# An antibody Fv against ribosomal protein bS6: design review

The starting design was an antibody Fv modelled against the strands and an adjoining loop of bS6, a protein of the bacterial small ribosomal subunit. All structures and binding effects described here were predicted by computation, and none was measured in a laboratory.

Target sequence: MRNYELAYILDPELDEQSLAALEERIKGWIESTGGKIKTIDNWGKRRLAYPIKKRNDGYYYFVQIEIPPQAGVMIERDLRLSEQVLRFLISLQESV

Starting design: VH: EVTLKESGPALVKPTQTLTLTCTFSGFSESIDKLIFGWIRQPPGKALEWLANIFQKDRKRYNPSLKNRLTISKDTSKNQVVLTMTNMDPVDTATYYCARDETQRFDVWGQGTMVTVSS VL: DIQMTQSPSSLSASVGDRVTITCLASEDIDVNVAWYQQKPGKAPKLLIYAATNLESGVPSRFSGSGSGTDYTLTISSLQPEDFATYYCQQEFIRLFTFGGGTKVEIK

A model of the two together, with the target as the first chain:
């Protein structure tokens, strides 16, 4: 188990119900790997420097997670397949 | 005219904590909407981003240095403060503060040189 | 984490030359690139943002291009005041990384 930060930007055009559903799906993808969510820092809607998928804004999240080896690949795959995830980045927070 | 000015000690001993202050003025935007960052440059070397402070006191740090850095904003004094612990001679650099305008640094201070030696 | 590889590290050129500087990102950064000019003893100055947009007050001889991982700063006709060090910078989800710099010197 190692500590990572999962950062992602979600589609600002999602209605409240769809956004909540996507948030729960992302939590599910993390937890299905045996991972743990330590904190979720929701920055809300922020302007983008340039359009992503024709969006000028996005919902920014910074999530501290503790996940087993190779779980990052699985989580990235799920995020990449979701059209409503504009961008994401998983970064190791501790030296290996 | 918008300005940023760095201030702090010119000389720091190894293991000491560095505190740098950036005083800003002349921005037409509400202070709570302004985003500031710190960038350093060792003599003859490249720029290195250290930290940003965003709206609502949100903060981001260079991952390689985050355990040594603290950034804060004092709106009553028009100041952004950077604290860096456990200074080492390799931290000798010019330290800049800058305004982040939508993912780019469009306004820079003149920089302040900090030398770390015994 | 995203690395920026800038090349060349230095070059010599004459007034009037076309100069090209490149930055390679270790991952796709989707045009989130800025370019800066820095003269000795001075703070950096923003030239280009979002890969291609010219900052207000920057001469039109400066241009940026690229997509994905590959980005280029071009000076179409080098002027005496353009001898400086140039840096690329990326931002990806609120993390910033600078390239190693390119020093442009008079031949």
């Amino acid at each position: 188990m190692r500590n990572y930060e999962l950062a992602y930007i979600l589609d600002p055009e999602l209605d409240e119900q769809s956004l909540a559903a996507l948030e729960e799906r992302i939590k599910g993808w993390i937890e299905s790997t045996g991972g743990k969510i330590k904190t979720i820092d929701n920055w809300g809607k922020r302007r983008l420097a340039y359009p992503i998928k024709k969006r000028n804004d996005g919902y920014y999240y910074f999530v501290q997670i503790e996940i087993p080896p190779q779980a990052g690949v699985m989580i990235e795959r799920d995020l990449r397949l979701s059209e409503q995830v504009l961008r994401f980045l998983i970064s190791l927070q501790e030296s290996v | 005219e918008v300005t940023l000015k760095e201030s702090g000690p010119a000389l720091v001993k190894p293991t000491q904590t560095l505190t740098l202050t950036c005083t800003f003025s002349g921005f037409s935007e509400s202070i709570d909407k302004l985003i500031f960052g710190w960038i350093r440059q060792p003599p003859g070397k490249a720029l290195e981003w250290l930290a940003n402070i965003f709206q609502k006191d949100r903060k981001r740090y260079n991952p390689s240095l985050k355990n040594r850095l603290t950034i804060s904003k004092d709106t009553s004094k028009n100041q952004v403060v950077l604290t860096m612990t456990n200074m080492d001679p390799v931290d000798t650099a010019t330290y800049y503060c800058a305004r982040d305008e939508t993912q780019r640094f469009d306004v820079w201070g003149q920089g302040t040189m900090v030398t770390v030696s015994s | 984490d995203i690395q920026m590889t800038q090349s060349p590290s230095s070059l010599s050129a004459s007034v009037g030359d076309r100069v090209t500087i490149t930055c390679l990102a270790s991952e796709d950064i989707d045009v989130n690139v800025a370019w800066y000019q820095q003269k000795p003893g001075k703070a950096p100055k923003l030239l280009i943002y979002a890969a291609t947009n010219l900052e207000s007050g920057v001469p039109s001889r400066f241009s940026g291009s690229g997509s994905g991982t590959d980005y280029t700063l071009t000076i179409s006709s080098l002027q005496p005041e353009d001898f400086a060090t140039y840096y690329c910078q990326q931002e990806f989800i609120r993390l910033f990384t600078f390239g190693g710099g390119t020093k442009v010197e008079i031949k």

The prefixes H: and L: mark the binder's heavy and light chains, and unprefixed residues belong to the target. Numbering is sequential along each chain.

In CDR-H2, H:Phe54, H:Arg58 and H:Arg60 gathered around target Trp43, with the arginines forming salt bridges to Asp41 and Glu5, respectively. CDR-L3 lay across the strands, setting L:Ile93 against a largely hydrophobic patch that included Ala7, Ile9 and Phe88. CDR-H3 and CDR-L1 met the target loop at Ala49 and Tyr50.

## Mutant 1: H:p.Arg58Ile and H:p.Gln103Tyr

Together, H:p.Arg58Ile in CDR-H2 and H:p.Gln103Tyr in CDR-H3 gave weaker predicted binding than the start. The arginine had paired with Asp41 and hydrogen-bonded to the Asn42 backbone, while the glutamine had bonded to the Ala49 backbone. An isoleucine side chain cannot make such polar bonds, but the mutant could not be placed reliably, so the cause remained uncertain.

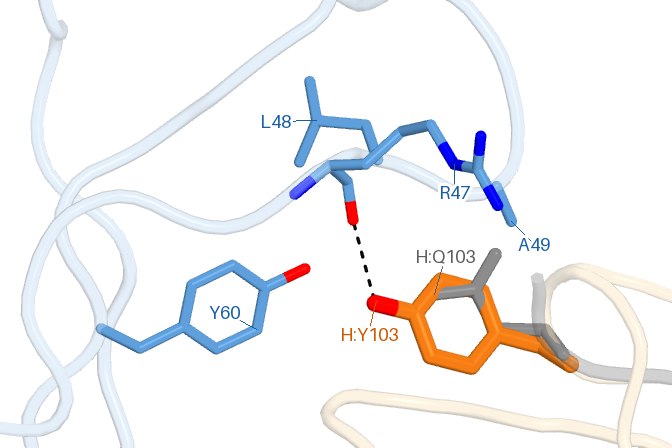
H:p.Gln103Tyr near target Arg47, Leu48 and Ala49, with the old side chain gray, the new one orange and target residues blue. In every panel, a dashed line is a polar contact in that particular model; the description keeps to bonds found in a majority of the models.

## Mutant 2: H:p.Arg60His and L:p.Asp30Thr

Combining H:p.Arg60His in CDR-H2 with L:p.Asp30Thr in CDR-L1 weakened predicted binding. Both original residues had formed salt bridges, H:Arg60 with Glu5 and L:Asp30 with Arg87. Loss of those charge pairs was a plausible cause, although there was no dependable model of the new contacts.

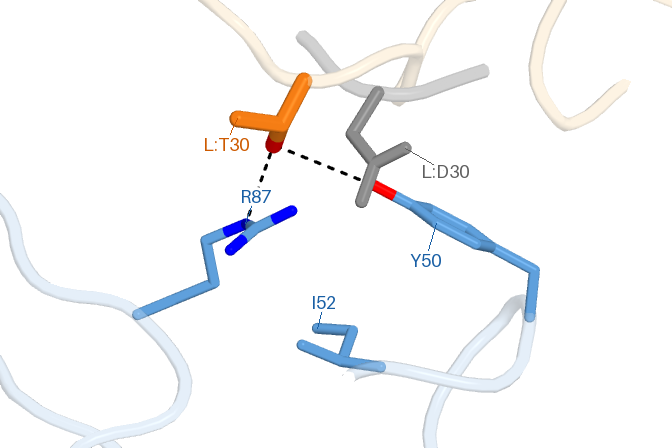
L:p.Asp30Thr with target Tyr50, Ile52 and Arg87.

## Mutant 3: H:p.Arg60Leu and L:p.Val31Met

With H:p.Arg60Leu and the CDR-L1 mutation L:p.Val31Met, predicted binding was weaker, leaving the start as the running best. Leucine could not supply the charge that had paired with Glu5, and methionine replaced a valine that had rested against Tyr50. The mutant's position on the target was uncertain, and the two effects could not be separated.

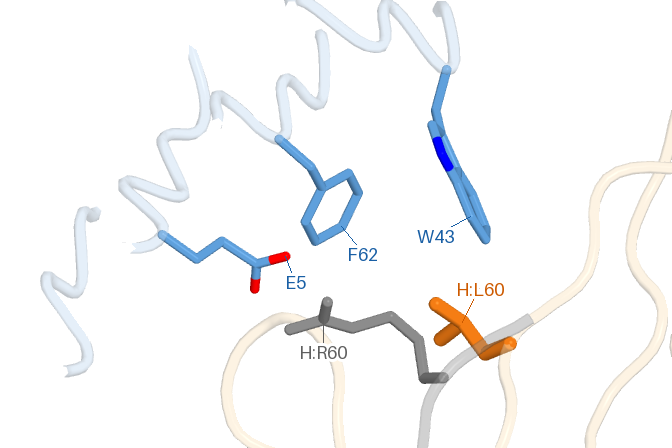
H:p.Arg60Leu with target Glu5, Trp43 and Phe62.

## Mutant 4: H:p.Phe54Tyr and L:p.Ile93Leu

H:p.Phe54Tyr in CDR-H2 and L:p.Ile93Leu in CDR-L3 strengthened predicted binding, and this mutant became the running best. Tyrosine kept the ring contact with Trp43. Leucine stayed on the hydrophobic patch, adding Tyr8 and Leu89 while giving up Phe62. Its different branching may have fitted the patch better, but neither mutation could be credited alone.

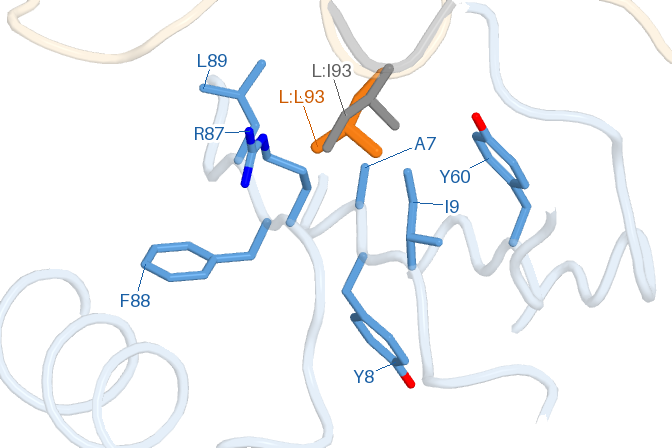
L:p.Ile93Leu with target Ala7, Tyr8, Ile9, Phe88 and Leu89.

## Mutant 5: H:p.Ile35Asp

The CDR-H1 mutation H:p.Ile35Asp made predicted binding stronger and was carried forward. It exchanged a hydrophobic side chain for an acidic one. Neither residue touched the target consistently in these models, so the contacts did not explain the gain.

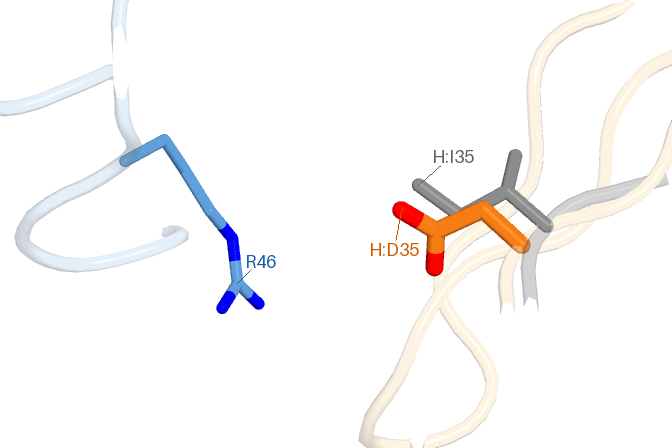
H:p.Ile35Asp with target Arg46.

## Mutant 6: H:p.Arg60Val

After H:p.Arg60Val in CDR-H2, predicted binding was far weaker. Valine still touched Trp43 but lost the Glu5 salt bridge and the contact with Phe62. L:Arg94 paired with Glu5 instead and left Tyr60, which apparently did not compensate. This single mutation suggested that H:Arg60 mattered for both reach and charge, consistent with the double mutants carrying histidine or leucine there.

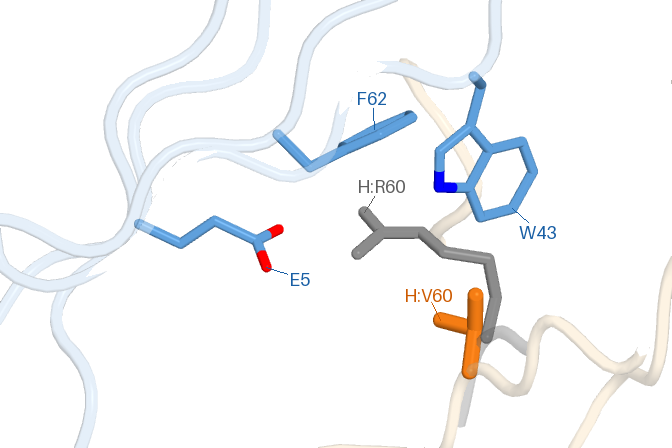
H:p.Arg60Val with target Glu5, Trp43 and Phe62.

## Mutant 7: H:p.Arg58Lys and L:p.Leu93Ile

Pairing H:p.Arg58Lys with the reversion L:p.Leu93Ile produced weaker predicted binding than the running best. Lysine retained the Asp41 salt bridge and Trp43 contact, but not the hydrogen bond to the Asn42 backbone. Isoleucine traded Tyr8 and Leu89 for Tyr60, Phe62 and Arg87. On this comparison alone, either change could have been responsible.

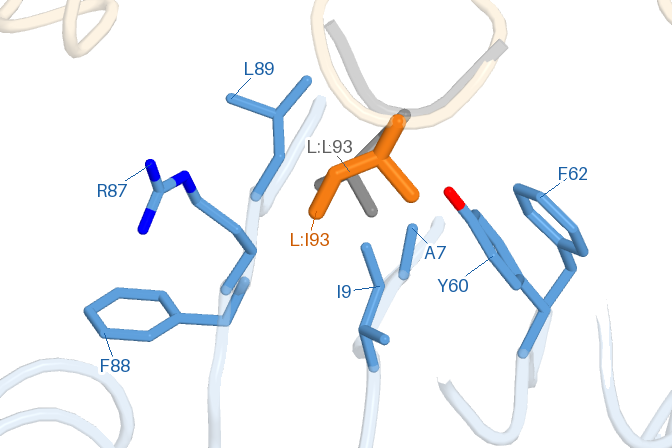
L:p.Leu93Ile with target Ala7, Ile9, Tyr60, Phe62 and Leu89.

## Mutant 8: L:p.Arg94Gln

L:p.Arg94Gln in CDR-L3 weakened predicted binding and was not kept. Arginine had lain against the aromatic cluster of Trp43, Tyr60 and Phe62, whereas glutamine reached only Trp43 and Phe62. A shorter side chain that was still polar probably covered these rings less well.

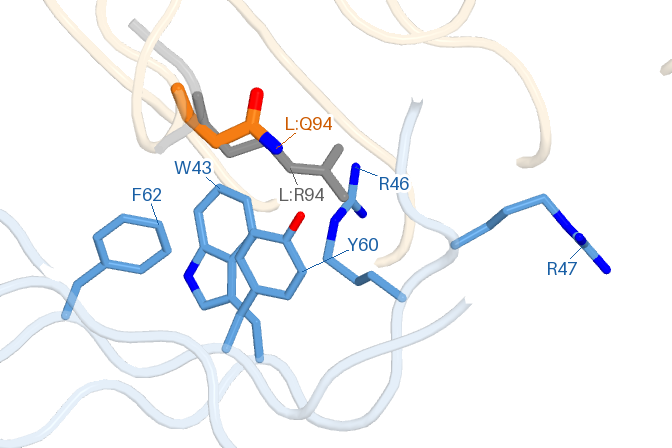
L:p.Arg94Gln with target Trp43, Arg46, Tyr60 and Phe62.

## Mutant 9: L:p.Arg94Leu

At the same position, L:p.Arg94Leu gave stronger predicted binding and a new running best. Leucine preserved the contacts with Trp43, Tyr60 and Phe62, and L:Asn32 gained one with Ala49. Since glutamine had also removed the charge without helping, the likely benefit was a nonpolar side chain matched to the aromatic surface.

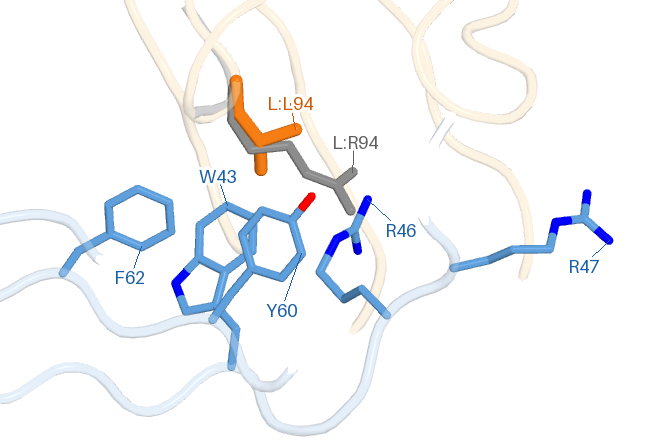
L:p.Arg94Leu with target Trp43, Arg46, Tyr60 and Phe62.

## Mutant 10: H:p.Arg58Lys

On its own, H:p.Arg58Lys left predicted binding essentially unchanged, and arginine stayed. In the running best, it hydrogen-bonded to the backbones of Asn42 and Trp43. Lysine exchanged those bonds for an Asp41 salt bridge while remaining against Trp43, apparently an even trade. This pointed to L:p.Leu93Ile as the likelier liability in mutant 7, though the background had since changed.

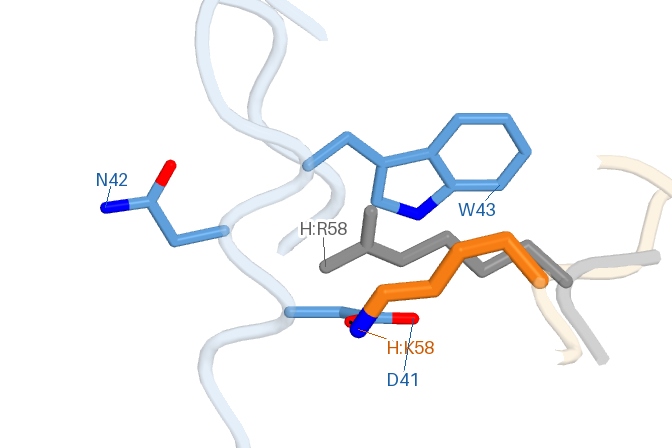
H:p.Arg58Lys with target Asp41, Asn42 and Trp43.

## Mutant 11: H:p.Arg58Leu

H:p.Arg58Leu led to weaker predicted binding. Leucine maintained the Trp43 contact but offered neither arginine's backbone hydrogen bonds nor lysine's salt bridge, and CDR-L1 lost contacts with Arg87 and Ala49. Hydrophobic contact alone seemed insufficient at this part of the strand.

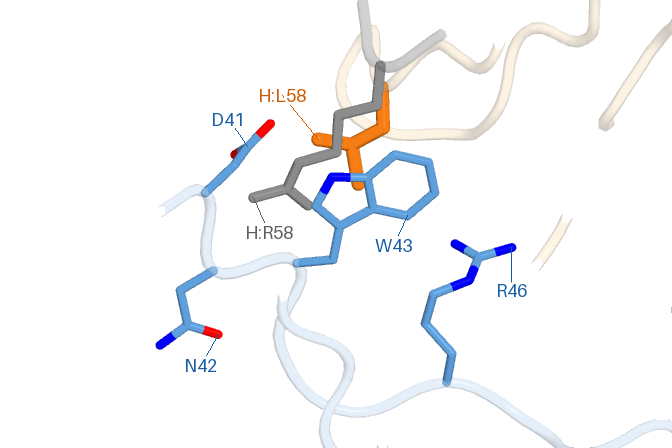
H:p.Arg58Leu with target Asp41, Asn42, Trp43 and Arg46.

## Mutant 12: H:p.Gln55Pro and L:p.Ala51Ile

With H:p.Gln55Pro in CDR-H2 and L:p.Ala51Ile in CDR-L2, predicted binding was stronger, and both entered the running best. Neither position had held a persistent target contact just before the change. Afterwards, proline made none and isoleucine only grazed Tyr50.

Elsewhere, H:Asp35 formed a salt bridge with Arg46, H:Gln103 bonded to the Arg47 backbone and L:Ala50 met Tyr50, while L:Asp30 lost a backbone hydrogen bond to Arg87. The pair may have acted indirectly by adjusting how the loops sat, with each mutation's share unknown.

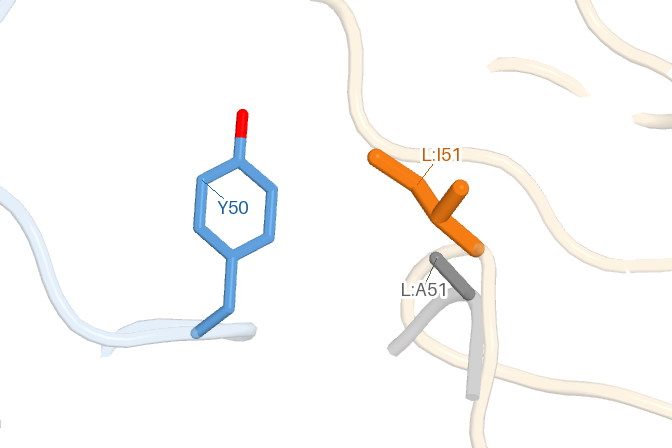
L:p.Ala51Ile with target Tyr50.

## Mutant 13: L:p.Leu93Trp

L:p.Leu93Trp in CDR-L3 made predicted binding weaker. Tryptophan kept all of leucine's partners and added Tyr60 and Phe62. However, hydrogen bonds from H:Arg58 and H:Gln103 to the Trp43 and Arg47 backbones disappeared, as did the contact of L:Ala50 with Tyr50. The bulky ring may have shifted the binder, at a cost that new polar contacts with Asp41 and Arg87 did not repay.

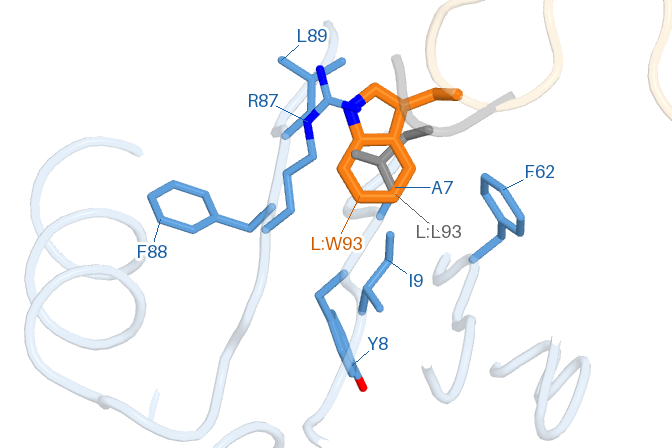
L:p.Leu93Trp with target Ala7, Ile9, Phe62, Phe88 and Leu89.

## Mutant 14: L:p.Ala50Leu and L:p.Glu91Lys

The combination of L:p.Ala50Leu in CDR-L2 and L:p.Glu91Lys in CDR-L3 left predicted binding far weaker. Alanine had sat against Tyr50, but leucine only brushed it and Ala49. Lysine lost glutamate's marginal contact with Ala49. The heavy chain also lost contacts with Arg46 and Arg47, including the H:Asp35 salt bridge. Added bulk, charge reversal near this basic stretch of the target, or both could have been the cause.

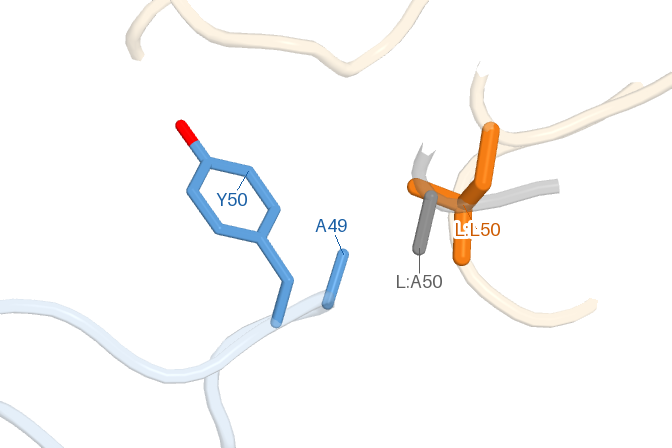
L:p.Ala50Leu with target Ala49 and Tyr50.

## Mutant 15: H:p.Thr102Ala and L:p.Leu93Arg

H:p.Thr102Ala in CDR-H3 and L:p.Leu93Arg in CDR-L3 greatly weakened predicted binding. Threonine had rested on Arg47, which alanine scarcely reached. The new arginine hydrogen-bonded to Ser91 and kept Ala7 and Leu89, but lost Tyr8, Ile9, Arg87 and Phe88. A charge on the hydrophobic patch was probably costly, although its effect was not isolated.

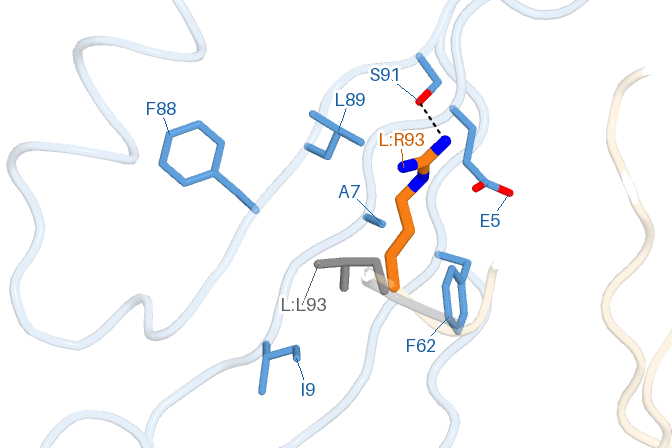
L:p.Leu93Arg with target Ala7, Ile9, Phe88, Leu89 and Ser91.

## Mutant 16: H:p.Arg58Lys

Applied to the running best from mutant 12, H:p.Arg58Lys made little difference to predicted binding and was not kept. Lysine again swapped the backbone hydrogen bonds for an Asp41 salt bridge, and this time L:Ala50 also lost touch with Tyr50. Either long, basic side chain appeared acceptable.

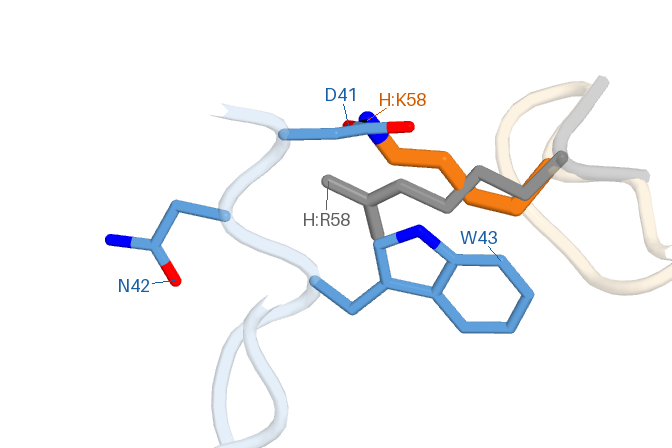
H:p.Arg58Lys with target Asp41, Asn42 and Trp43.

## Mutant 17: L:p.Ile29Asn

With L:p.Ile29Asn in CDR-L1, predicted binding stayed about the same, and the running best stood. Both residues made only glancing contact with Arg87, which may explain why a polar replacement was tolerated. The contact between L:Ala50 and Tyr50 was lost without evident cost.

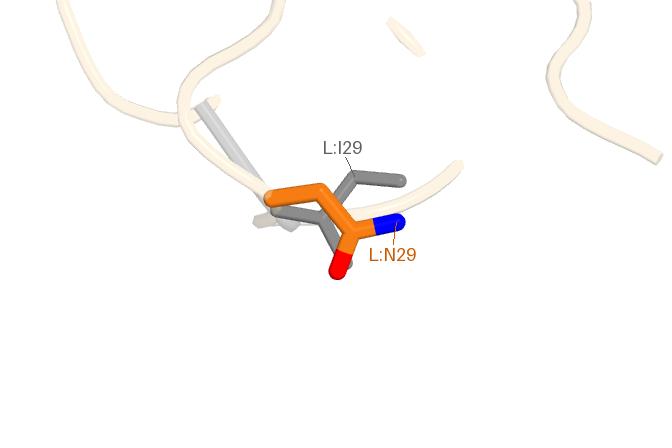
Close-up of L:p.Ile29Asn, with no target residue near enough to be drawn.

## The final design

Mutant 12 was the best overall, with far stronger predicted binding than the start and a confidently modelled interface. It carried H:p.Ile35Asp, H:p.Phe54Tyr, H:p.Gln55Pro, L:p.Ala51Ile, L:p.Ile93Leu and L:p.Arg94Leu.

Final design: VH: EVTLKESGPALVKPTQTLTLTCTFSGFSESIDKLDFGWIRQPPGKALEWLANIYPKDRKRYNPSLKNRLTISKDTSKNQVVLTMTNMDPVDTATYYCARDETQRFDVWGQGTMVTVSS VL: DIQMTQSPSSLSASVGDRVTITCLASEDIDVNVAWYQQKPGKAPKLLIYAITNLESGVPSRFSGSGSGTDYTLTISSLQPEDFATYYCQQEFLLLFTFGGGTKVEIK

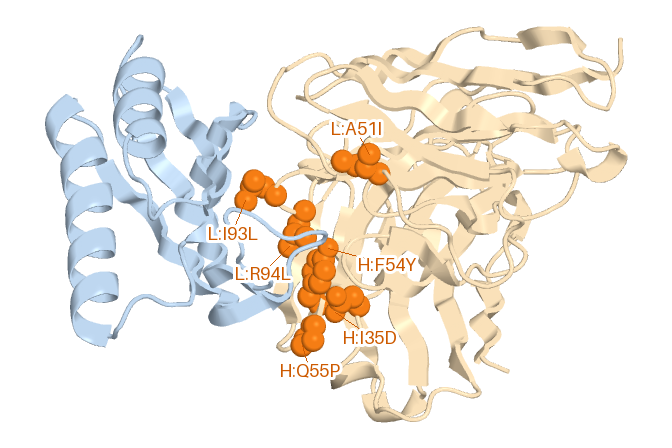
The whole final complex, with the target pale blue, the binder pale orange and side chains that differ from the start as orange spheres.

## What bS6 wanted from a binder

The predictions favored medium-sized nonpolar side chains on the target's strands: L:Leu93 on the patch around Ala7, Ile9, Phe88 and Leu89, and L:Leu94 against Trp43, Tyr60 and Phe62. Beside them, they favored H:Arg60 paired with Glu5, and either H:Arg58 or H:Lys58 making polar contacts along Asp41 to Trp43. In the best model, H:Tyr54 lay against Trp43, the acidic H:Asp35 paired with Arg46, CDR-H3 held Arg47, and L:Asp30 and L:Asn32 met Tyr50. H:Pro55 and L:Ile51 were supported only as a pair.

The predictions argued against short hydrophobic replacements for H:Arg58 or H:Arg60, glutamine in place of L:Leu94, and tryptophan in place of L:Leu93, even though it touched more of the target. On the less direct evidence of double mutants, they also disfavored replacing L:Leu93 with isoleucine or arginine, and enlarging L:Ala50 while reversing the charge of L:Glu91.